The target is a lasso peptide biosynthesis PqqD family chaperone.

Target sequence: MALHLRPDASTTDTEYGTVLLDEATGRYWQLNATASLALRTLLAGGTVDQAADALTEGYAVDAERARADVERLLTGMRAAKVVRG

Starting minibinder sequence: SNKSELKFVKSLLKMVKKLKHANREEILKLLEEQEKKAKSKEQKEHLMNIIKWWIPNSKDEEQKEILREYLKKLEAQQ

Predicted structure:
């Protein structure tokens, strides 16, 4: 199932990464460049595997590390209740 | 209030967008304007946290030095 931001969550993309803001609470998370790429891939409808592939193609990260990083990002965003899917 | 804190955080994010192409004078002006908006200890901490995040992610060494010096100033005021 495709990943979506909840209505009260927003992103601010910068050259260096992304800030994810929960507009209902004012909480925010600062994502580095690899987390930002993974998030963008997932929000565009990509799978975990596709996001991991994007990390290995764009950065010096092996496939197992890339997949673990994507899973950790998803777990964190779901725990923070800023996404659905 | 959550509204006031949200507004301040949004202004910080607007500052970050402007800083990526800012020269030395513009960086200092933007930081000073944002510091003046920080009315509470919590708002000052948000400003310092954004600066701390920006420094390692900037590719501009002059910008990094300006940000490091500014962060030291803010920390000394605590």
């Amino acid at each position: 199932m495709a990943l979506h931001l909840r209505p009260d969550a927003s992103t601010t993309d910068t050259e260096y990464g992304t800030v994810l803001l929960d507009e209902a609470t004012g909480r925010y998370w600062q994502l580095n460049a690899t987390a930002s790429l993974a998030l963008r891939t997932l929000l565009a409808g990509g799978t975990v595997d596709q996001a991991a592939d994007a990390l290995t193609e764009g950065y010096a990260v092996d496939a197992e590390r890339a997949r673990a990083d994507v899973e950790r990002l998803l777990t964190g965003m779901r725990a923070a209740k800023v996404v659905r899917g | 209030s959550n509204k006031s804190e949200l507004k301040f955080v949004k202004s910080l994010l607007k500052m970050v967008k402007k800083l990526k192409h800012a020269n030395r004078e513009e960086i200092l002006k933007l930081l000073e304007e944002q510091e003046k908006k920080a009315k509470s200890k919590e708002q000052k901490e948000h400003l310092m946290n954004i600066i701390k995040w920006w420094i390692p992610n900037s590719k501009d060494e002059e910008q990094k030095e300006i940000l490091r010096e500014y962060l030291k100033k803010l920390e000394a005021q605590q």

Every structure and outcome here is a computational prediction, and none has been measured in an experiment.

What happens when W53L puts a leucine in the binder's third helix? The mutation is expected to hurt, so the starting design remains the current lead. The binder's Trp53 lies against the target's Gly17, Val19 and Gln30, all on strands, whereas the leucine variant cannot be placed reliably on the target. Glycine has no side chain and leaves room for a broad ring, which leucine probably cannot replace.

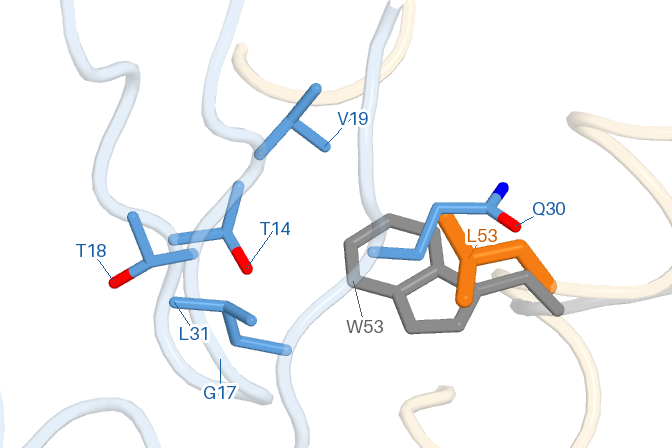
W53L overlaid on the earlier design's pose, with the old side chain in gray, the new one in orange and target residues, including Gly17, Val19 and Gln30, in blue. Each close-up shows one of several predicted models, with close polar atoms joined by dashes; the description keeps to bonds found in a majority of the models.

How does L13P fare in the first helix? It is expected to hurt and is dropped. The binder's Leu13 touches the target's Thr12 and Val19, and with proline no dependable binding arrangement emerges. Proline lacks the backbone NH that a helix uses for hydrogen bonding, so it may distort the helix as well as shrink the nonpolar contact.

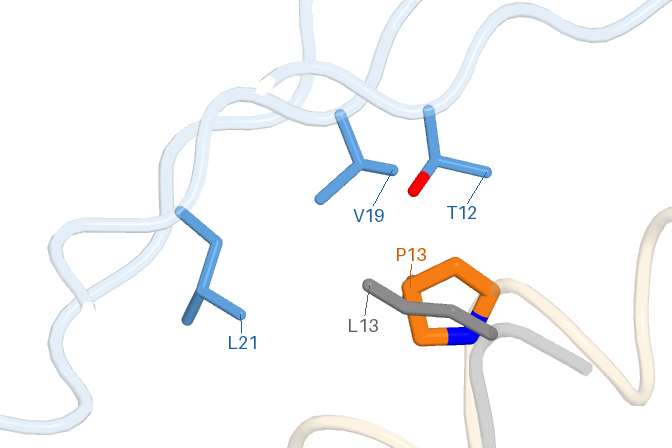
L13P overlaid on the earlier design's pose, near the target's Thr12, Val19 and Leu21.

What about H46A, in the third helix? Alanine here is expected to hurt, and the current lead stands. The binder's His46 both rests against the target's Tyr28 and hydrogen-bonds to it. Without it, the binder's position becomes uncertain, plausibly because a methyl group offers little surface and no hydrogen bond.

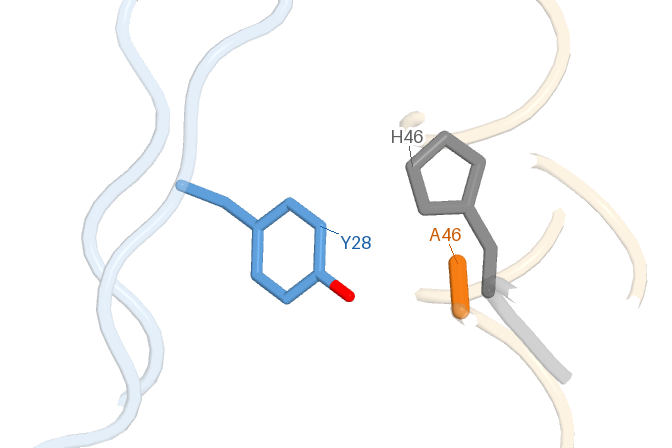
H46A beside the target's Tyr28.

What does H46F do at the same site? This mutation is also expected to hurt. Phenylalanine keeps an aromatic ring, but it lacks the nitrogens that let histidine hydrogen-bond to the target's Tyr28, and no convincing complex is predicted. A ring alone seems insufficient, and histidine stays.

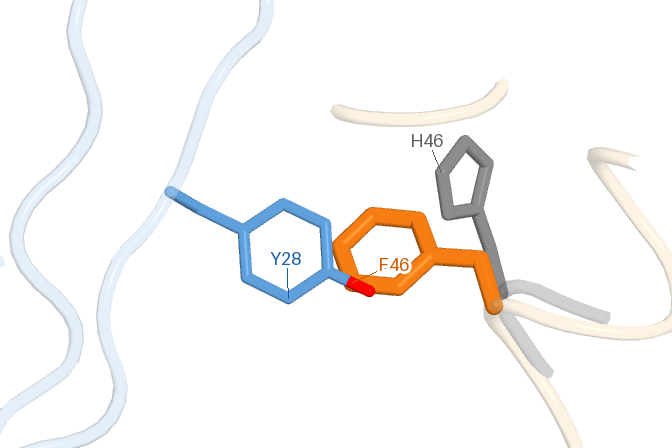
H46F overlaid on the earlier design's pose, next to the target's Tyr28.

How does the first helix respond to L6V? The mutation is expected to help, and this variant becomes the current lead. The binder's Leu6 touches the target's Leu21 and Glu23, while Val6 reaches only Glu23. Elsewhere, the binder's Val9 now meets the target's Leu21, and the binder's Asn2 gains a hydrogen bond to the backbone of the target's Ala24. The shorter side chain may let the helix settle more comfortably against this loop.

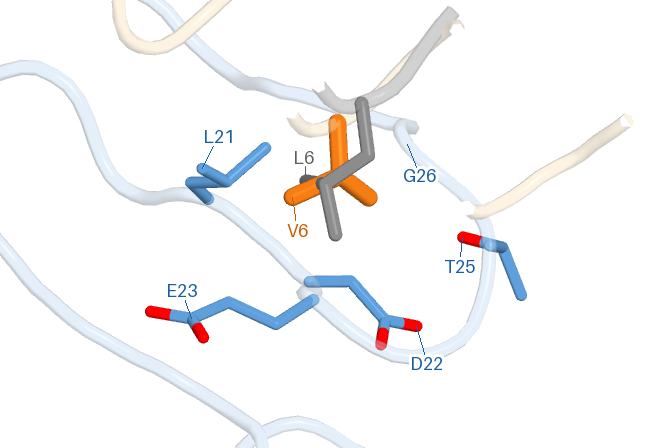
L6V with the target's Leu21, Glu23 and neighboring residues.

What comes of N57V, in the third helix? It is expected to hurt and is not kept. Asparagine and valine both contact the target's Tyr16, and the variant even adds a salt bridge between the binder's Lys20 and the target's Glu15. The contacts do not explain this result.

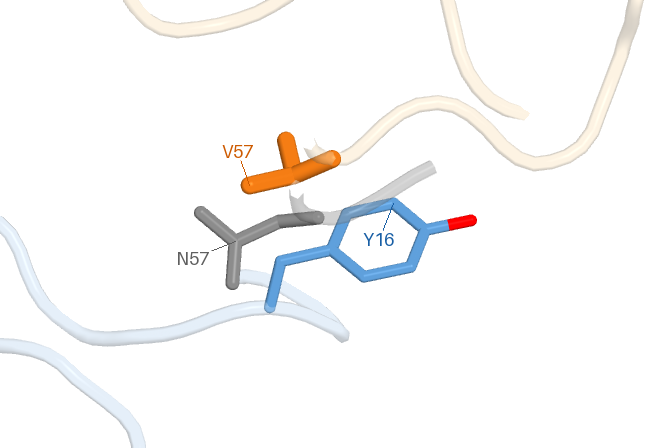
N57V beside the target's Tyr16.

What if V6K places a lysine at binder position 6? This is expected to hurt badly, so valine stays. Val6 sits against the target's Glu23, and although lysine could in principle pair with that acid, the variant has no reliable placement on the target. A long, charged side chain probably fits poorly where a compact one sits well.

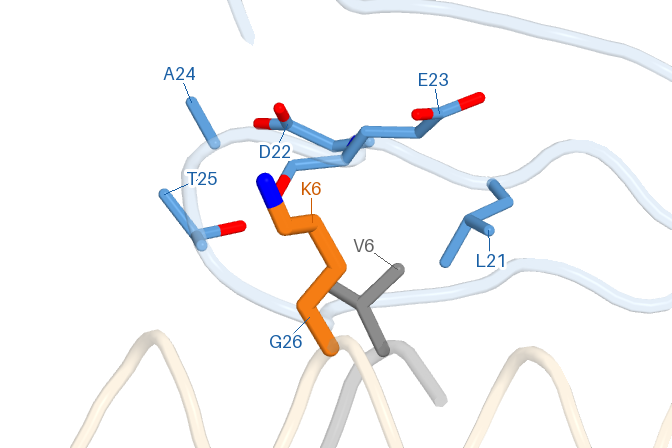
V6K near the target's Leu21, Asp22 and Glu23.

How does W53I compare with the current lead? It is expected to hurt a great deal and is set aside. Tryptophan spans the target's Gly17, Val19 and Gln30, but with isoleucine the prediction no longer settles on a trustworthy complex. Isoleucine is hydrophobic too, which suggests that the size and flat shape of the ring matter.

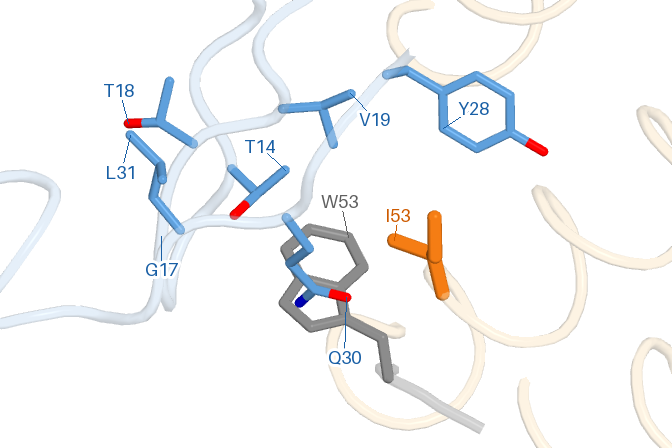
W53I with the target's Gly17, Val19, Gln30 and nearby residues.

What does W53L do now that the binder carries Val6? Here it is expected to hurt severely, and Trp53 is retained. Giving up the ring that covers the target's Gly17, Val19 and Gln30 again leaves the docking unresolved. The improvement in the first helix apparently cannot make up for that loss.

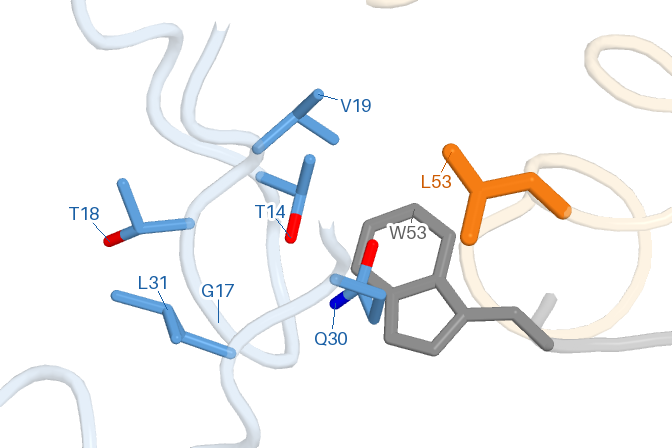
W53L near the target's Gly17, Val19 and Gln30.

And how does H46A fare alongside Val6? This time it is expected to make little difference, and the current lead keeps His46. Ala46 still touches the target's Tyr28 but cannot hydrogen-bond to it. The binder's Asn49 forms a hydrogen bond to that tyrosine instead, and the binder's Val16 picks up a contact with the target's Tyr16. These gains may explain why a mutation that sets back the starting design is tolerated here.

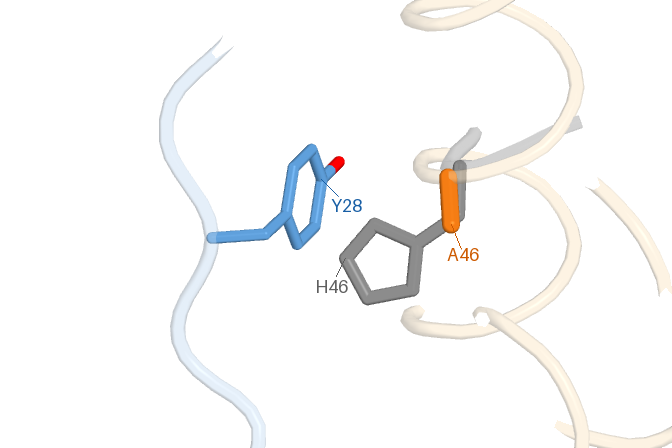
H46A and the target's Tyr28.

Where does H46L leave the design? Leucine is expected to hurt considerably and is discarded. It cannot reproduce histidine's hydrogen bond to the target's Tyr28, and the variant finds no well-defined seat on the target. Since alanine is tolerated in the same background, the missing bond is unlikely to be the whole story, and leucine's branched bulk may get in the way.

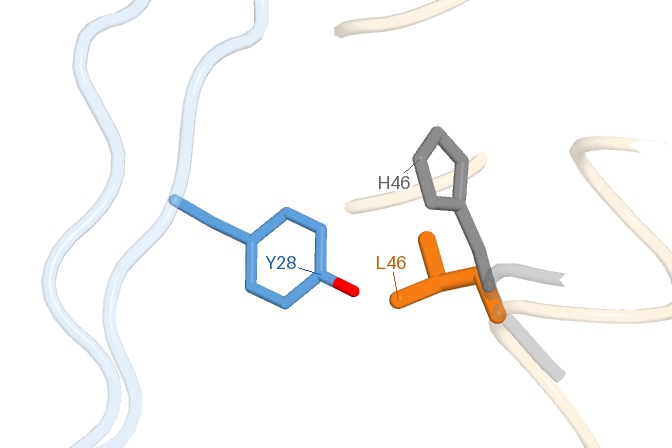
H46L next to the target's Tyr28.

What is the effect of P56E, in the third helix? It is expected to help, and Glu56 joins Val6 in the current lead. Neither proline nor glutamate makes a lasting contact with the target, but the binder's nearby Ser58 now meets the target's Tyr16. The benefit is probably indirect: removing a proline may let the helix take a more regular shape and present its neighbors better.

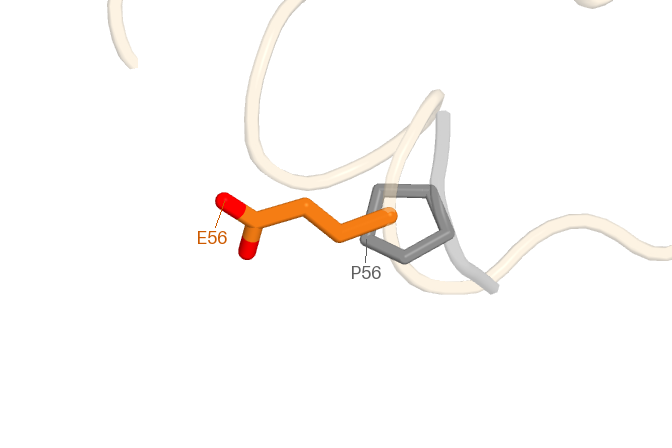
P56E, with no target residue close enough to be drawn.

What happens with W54V, in the same helix? This mutation is expected to help greatly and is carried forward into the current lead. Valine touches the target's Tyr16, as tryptophan does, but that loop tyrosine now also contacts the binder's Val16 and Trp53 and hydrogen-bonds to the binder's Gln63. A likely reading is that the bulky ring at position 54 keeps the tyrosine from nestling among the binder's helices.

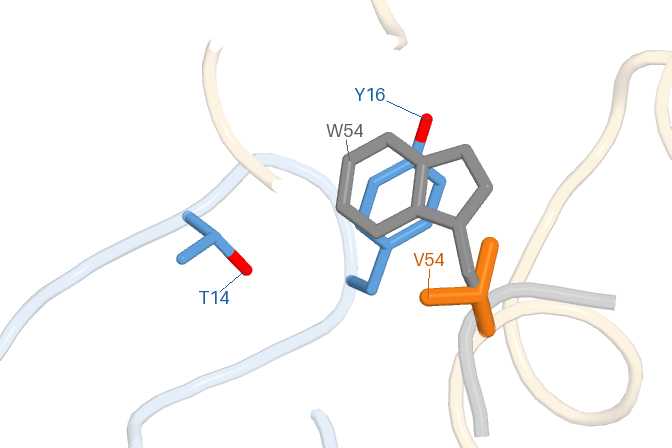
W54V beside the target's Thr14 and Tyr16.

How does the same swap play out one position earlier, as W53V? It is expected to hurt, so tryptophan stays. In the current lead, Trp53 stretches across the target's Tyr16, Gly17, Thr18, Val19 and Gln30, while valine reaches only Gln30. That glutamine also loses its backbone hydrogen bond with the binder's Asn49 and its contact with the binder's Ile50. The large ring appears to support the interactions around it as well as making its own.

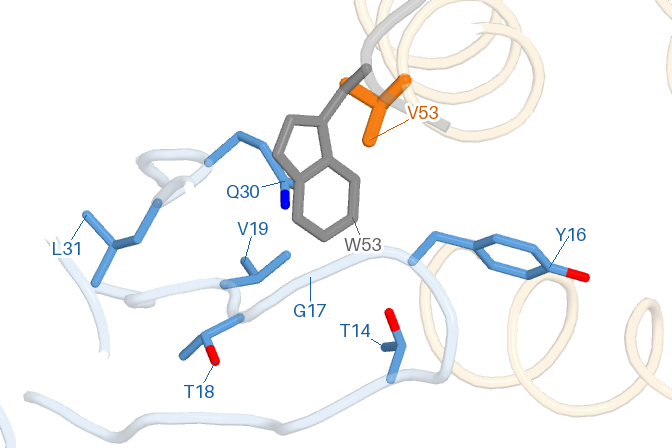
W53V with target residues including Tyr16, Gly17, Thr18, Val19 and Gln30.

What does Q63F bring to the fourth helix? It is expected to leave things about as they are, and is not adopted. The binder's Gln63 touches the target's Tyr16 and hydrogen-bonds to it, whereas phenylalanine keeps only the contact. Either the bond contributes little or the aromatic surface makes up for it.

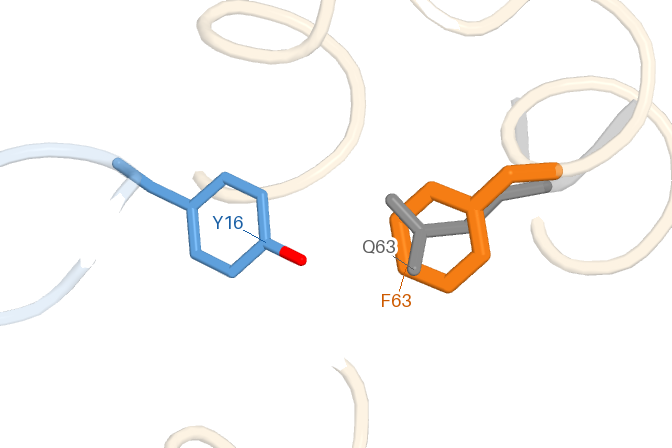
Q63F beside the target's Tyr16.

How about V54L, back in the third helix? No real change is expected, and the current lead keeps Val54. Both side chains lean on the target's Tyr16. The site seems to have room for either of these aliphatic residues, each much smaller than the original tryptophan.

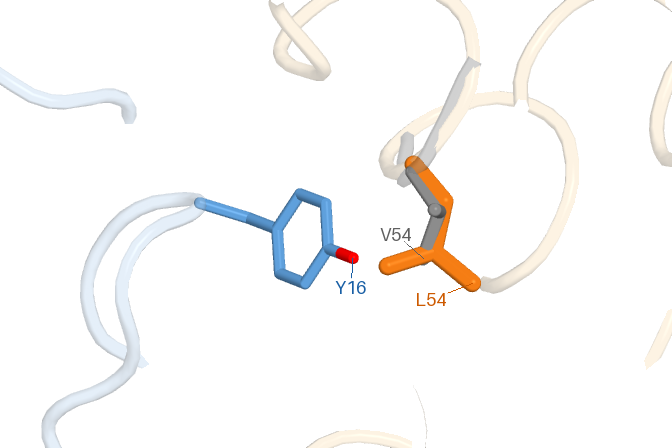
V54L next to the target's Tyr16.

What follows from N2Y, at the start of the first helix? This round is expected to be about neutral, so Asn2 stays. Tyrosine preserves the contacts with the target's Ala24 and Thr25 but gives up the hydrogen bond to the Ala24 backbone. That bond looks dispensable, at least when a larger side chain covers the loop.

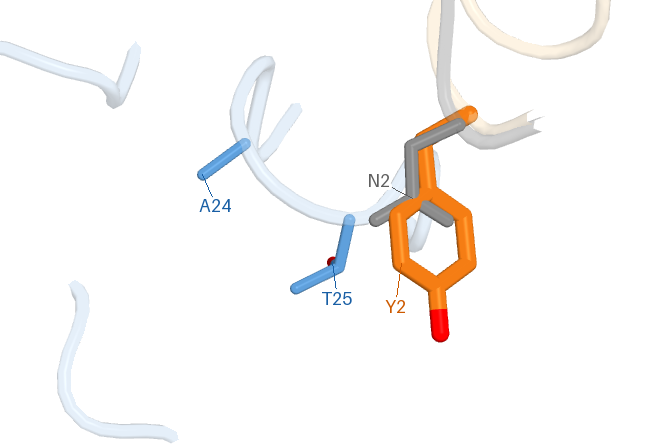
N2Y near the target's Ala24 and Thr25.

How does the binder take L13M? The mutation is expected neither to help nor to hurt, and leucine is retained. Methionine meets the target's Thr12 and Val19 just as leucine does. Taken with the proline round, this suggests that the position needs a nonpolar residue that is comfortable in a helix.

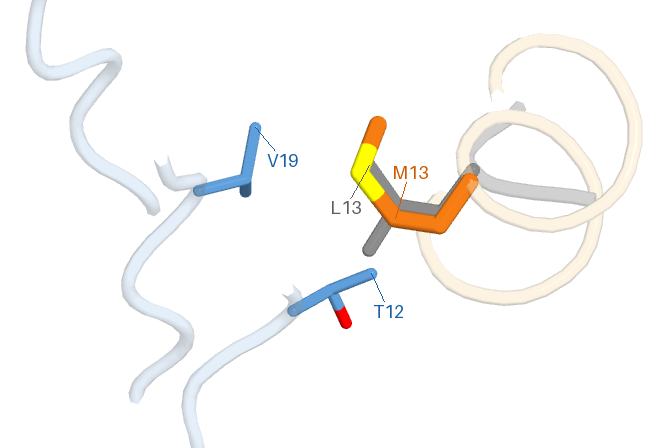
L13M with the target's Thr12, Val19 and Leu21.

What does V6Y do in the first helix? Tyrosine is expected to hurt and is not taken up. Where valine touches only the target's Glu23, tyrosine contacts both Leu21 and Glu23 and hydrogen-bonds to the latter. However, the salt bridge from the binder's Lys10 to that glutamate disappears. The ring may crowd the site and displace an interaction worth more than those it adds.

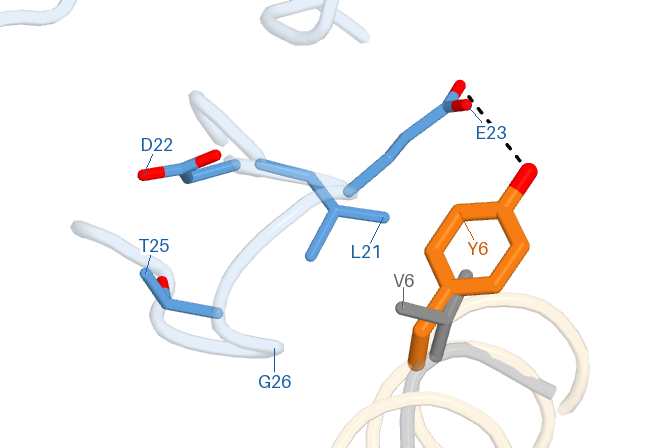
V6Y near the target's Leu21, Asp22 and Glu23.

The best design of the series carries L6V, P56E and W54V, and it is predicted to be far better than the start, with a confidently modelled interface.

Final sequence: SNKSEVKFVKSLLKMVKKLKHANREEILKLLEEQEKKAKSKEQKEHLMNIIKWVIENSKDEEQKEILREYLKKLEAQQ

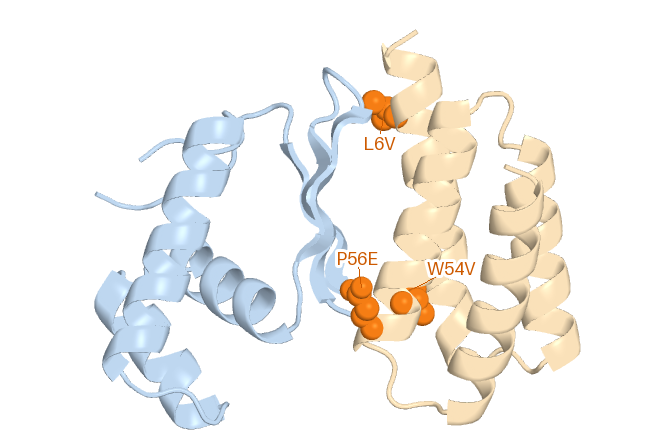
The whole final complex, with the target in pale blue, the binder in pale orange and the side chains that differ from the start as orange spheres.

For this target, the predictions favor a binder whose first and third helices cover the strands and the adjoining loops. The clearest preference is for tryptophan at binder position 53, lying across the target's Tyr16 to Val19 and Gln30, where leucine, isoleucine and valine all fall short. Position 54 prefers a smaller aliphatic residue, valine or leucine, which appears to let the binder's Val16, Trp53, Asn57, Ser58 and Gln63 gather around the target's Tyr16. Within that group, asparagine is favored over valine at 57, while 63 accepts glutamine or phenylalanine.

On the first helix, the predictions favor a compact valine at position 6, next to the salt bridge between the binder's Lys10 and the target's Glu23, and leucine or methionine at 13, against the target's Thr12 and Val19. Binder position 2 takes either asparagine or tyrosine. On the third helix, histidine is the most dependable choice at 46, facing the target's Tyr28, with alanine tolerated in only one of the two backgrounds tried. The predictions argue against phenylalanine or leucine at 46, against larger side chains at 6, against tryptophan at 54, and against proline at helical positions 13 and 56, even though the latter makes no sustained contact with the target.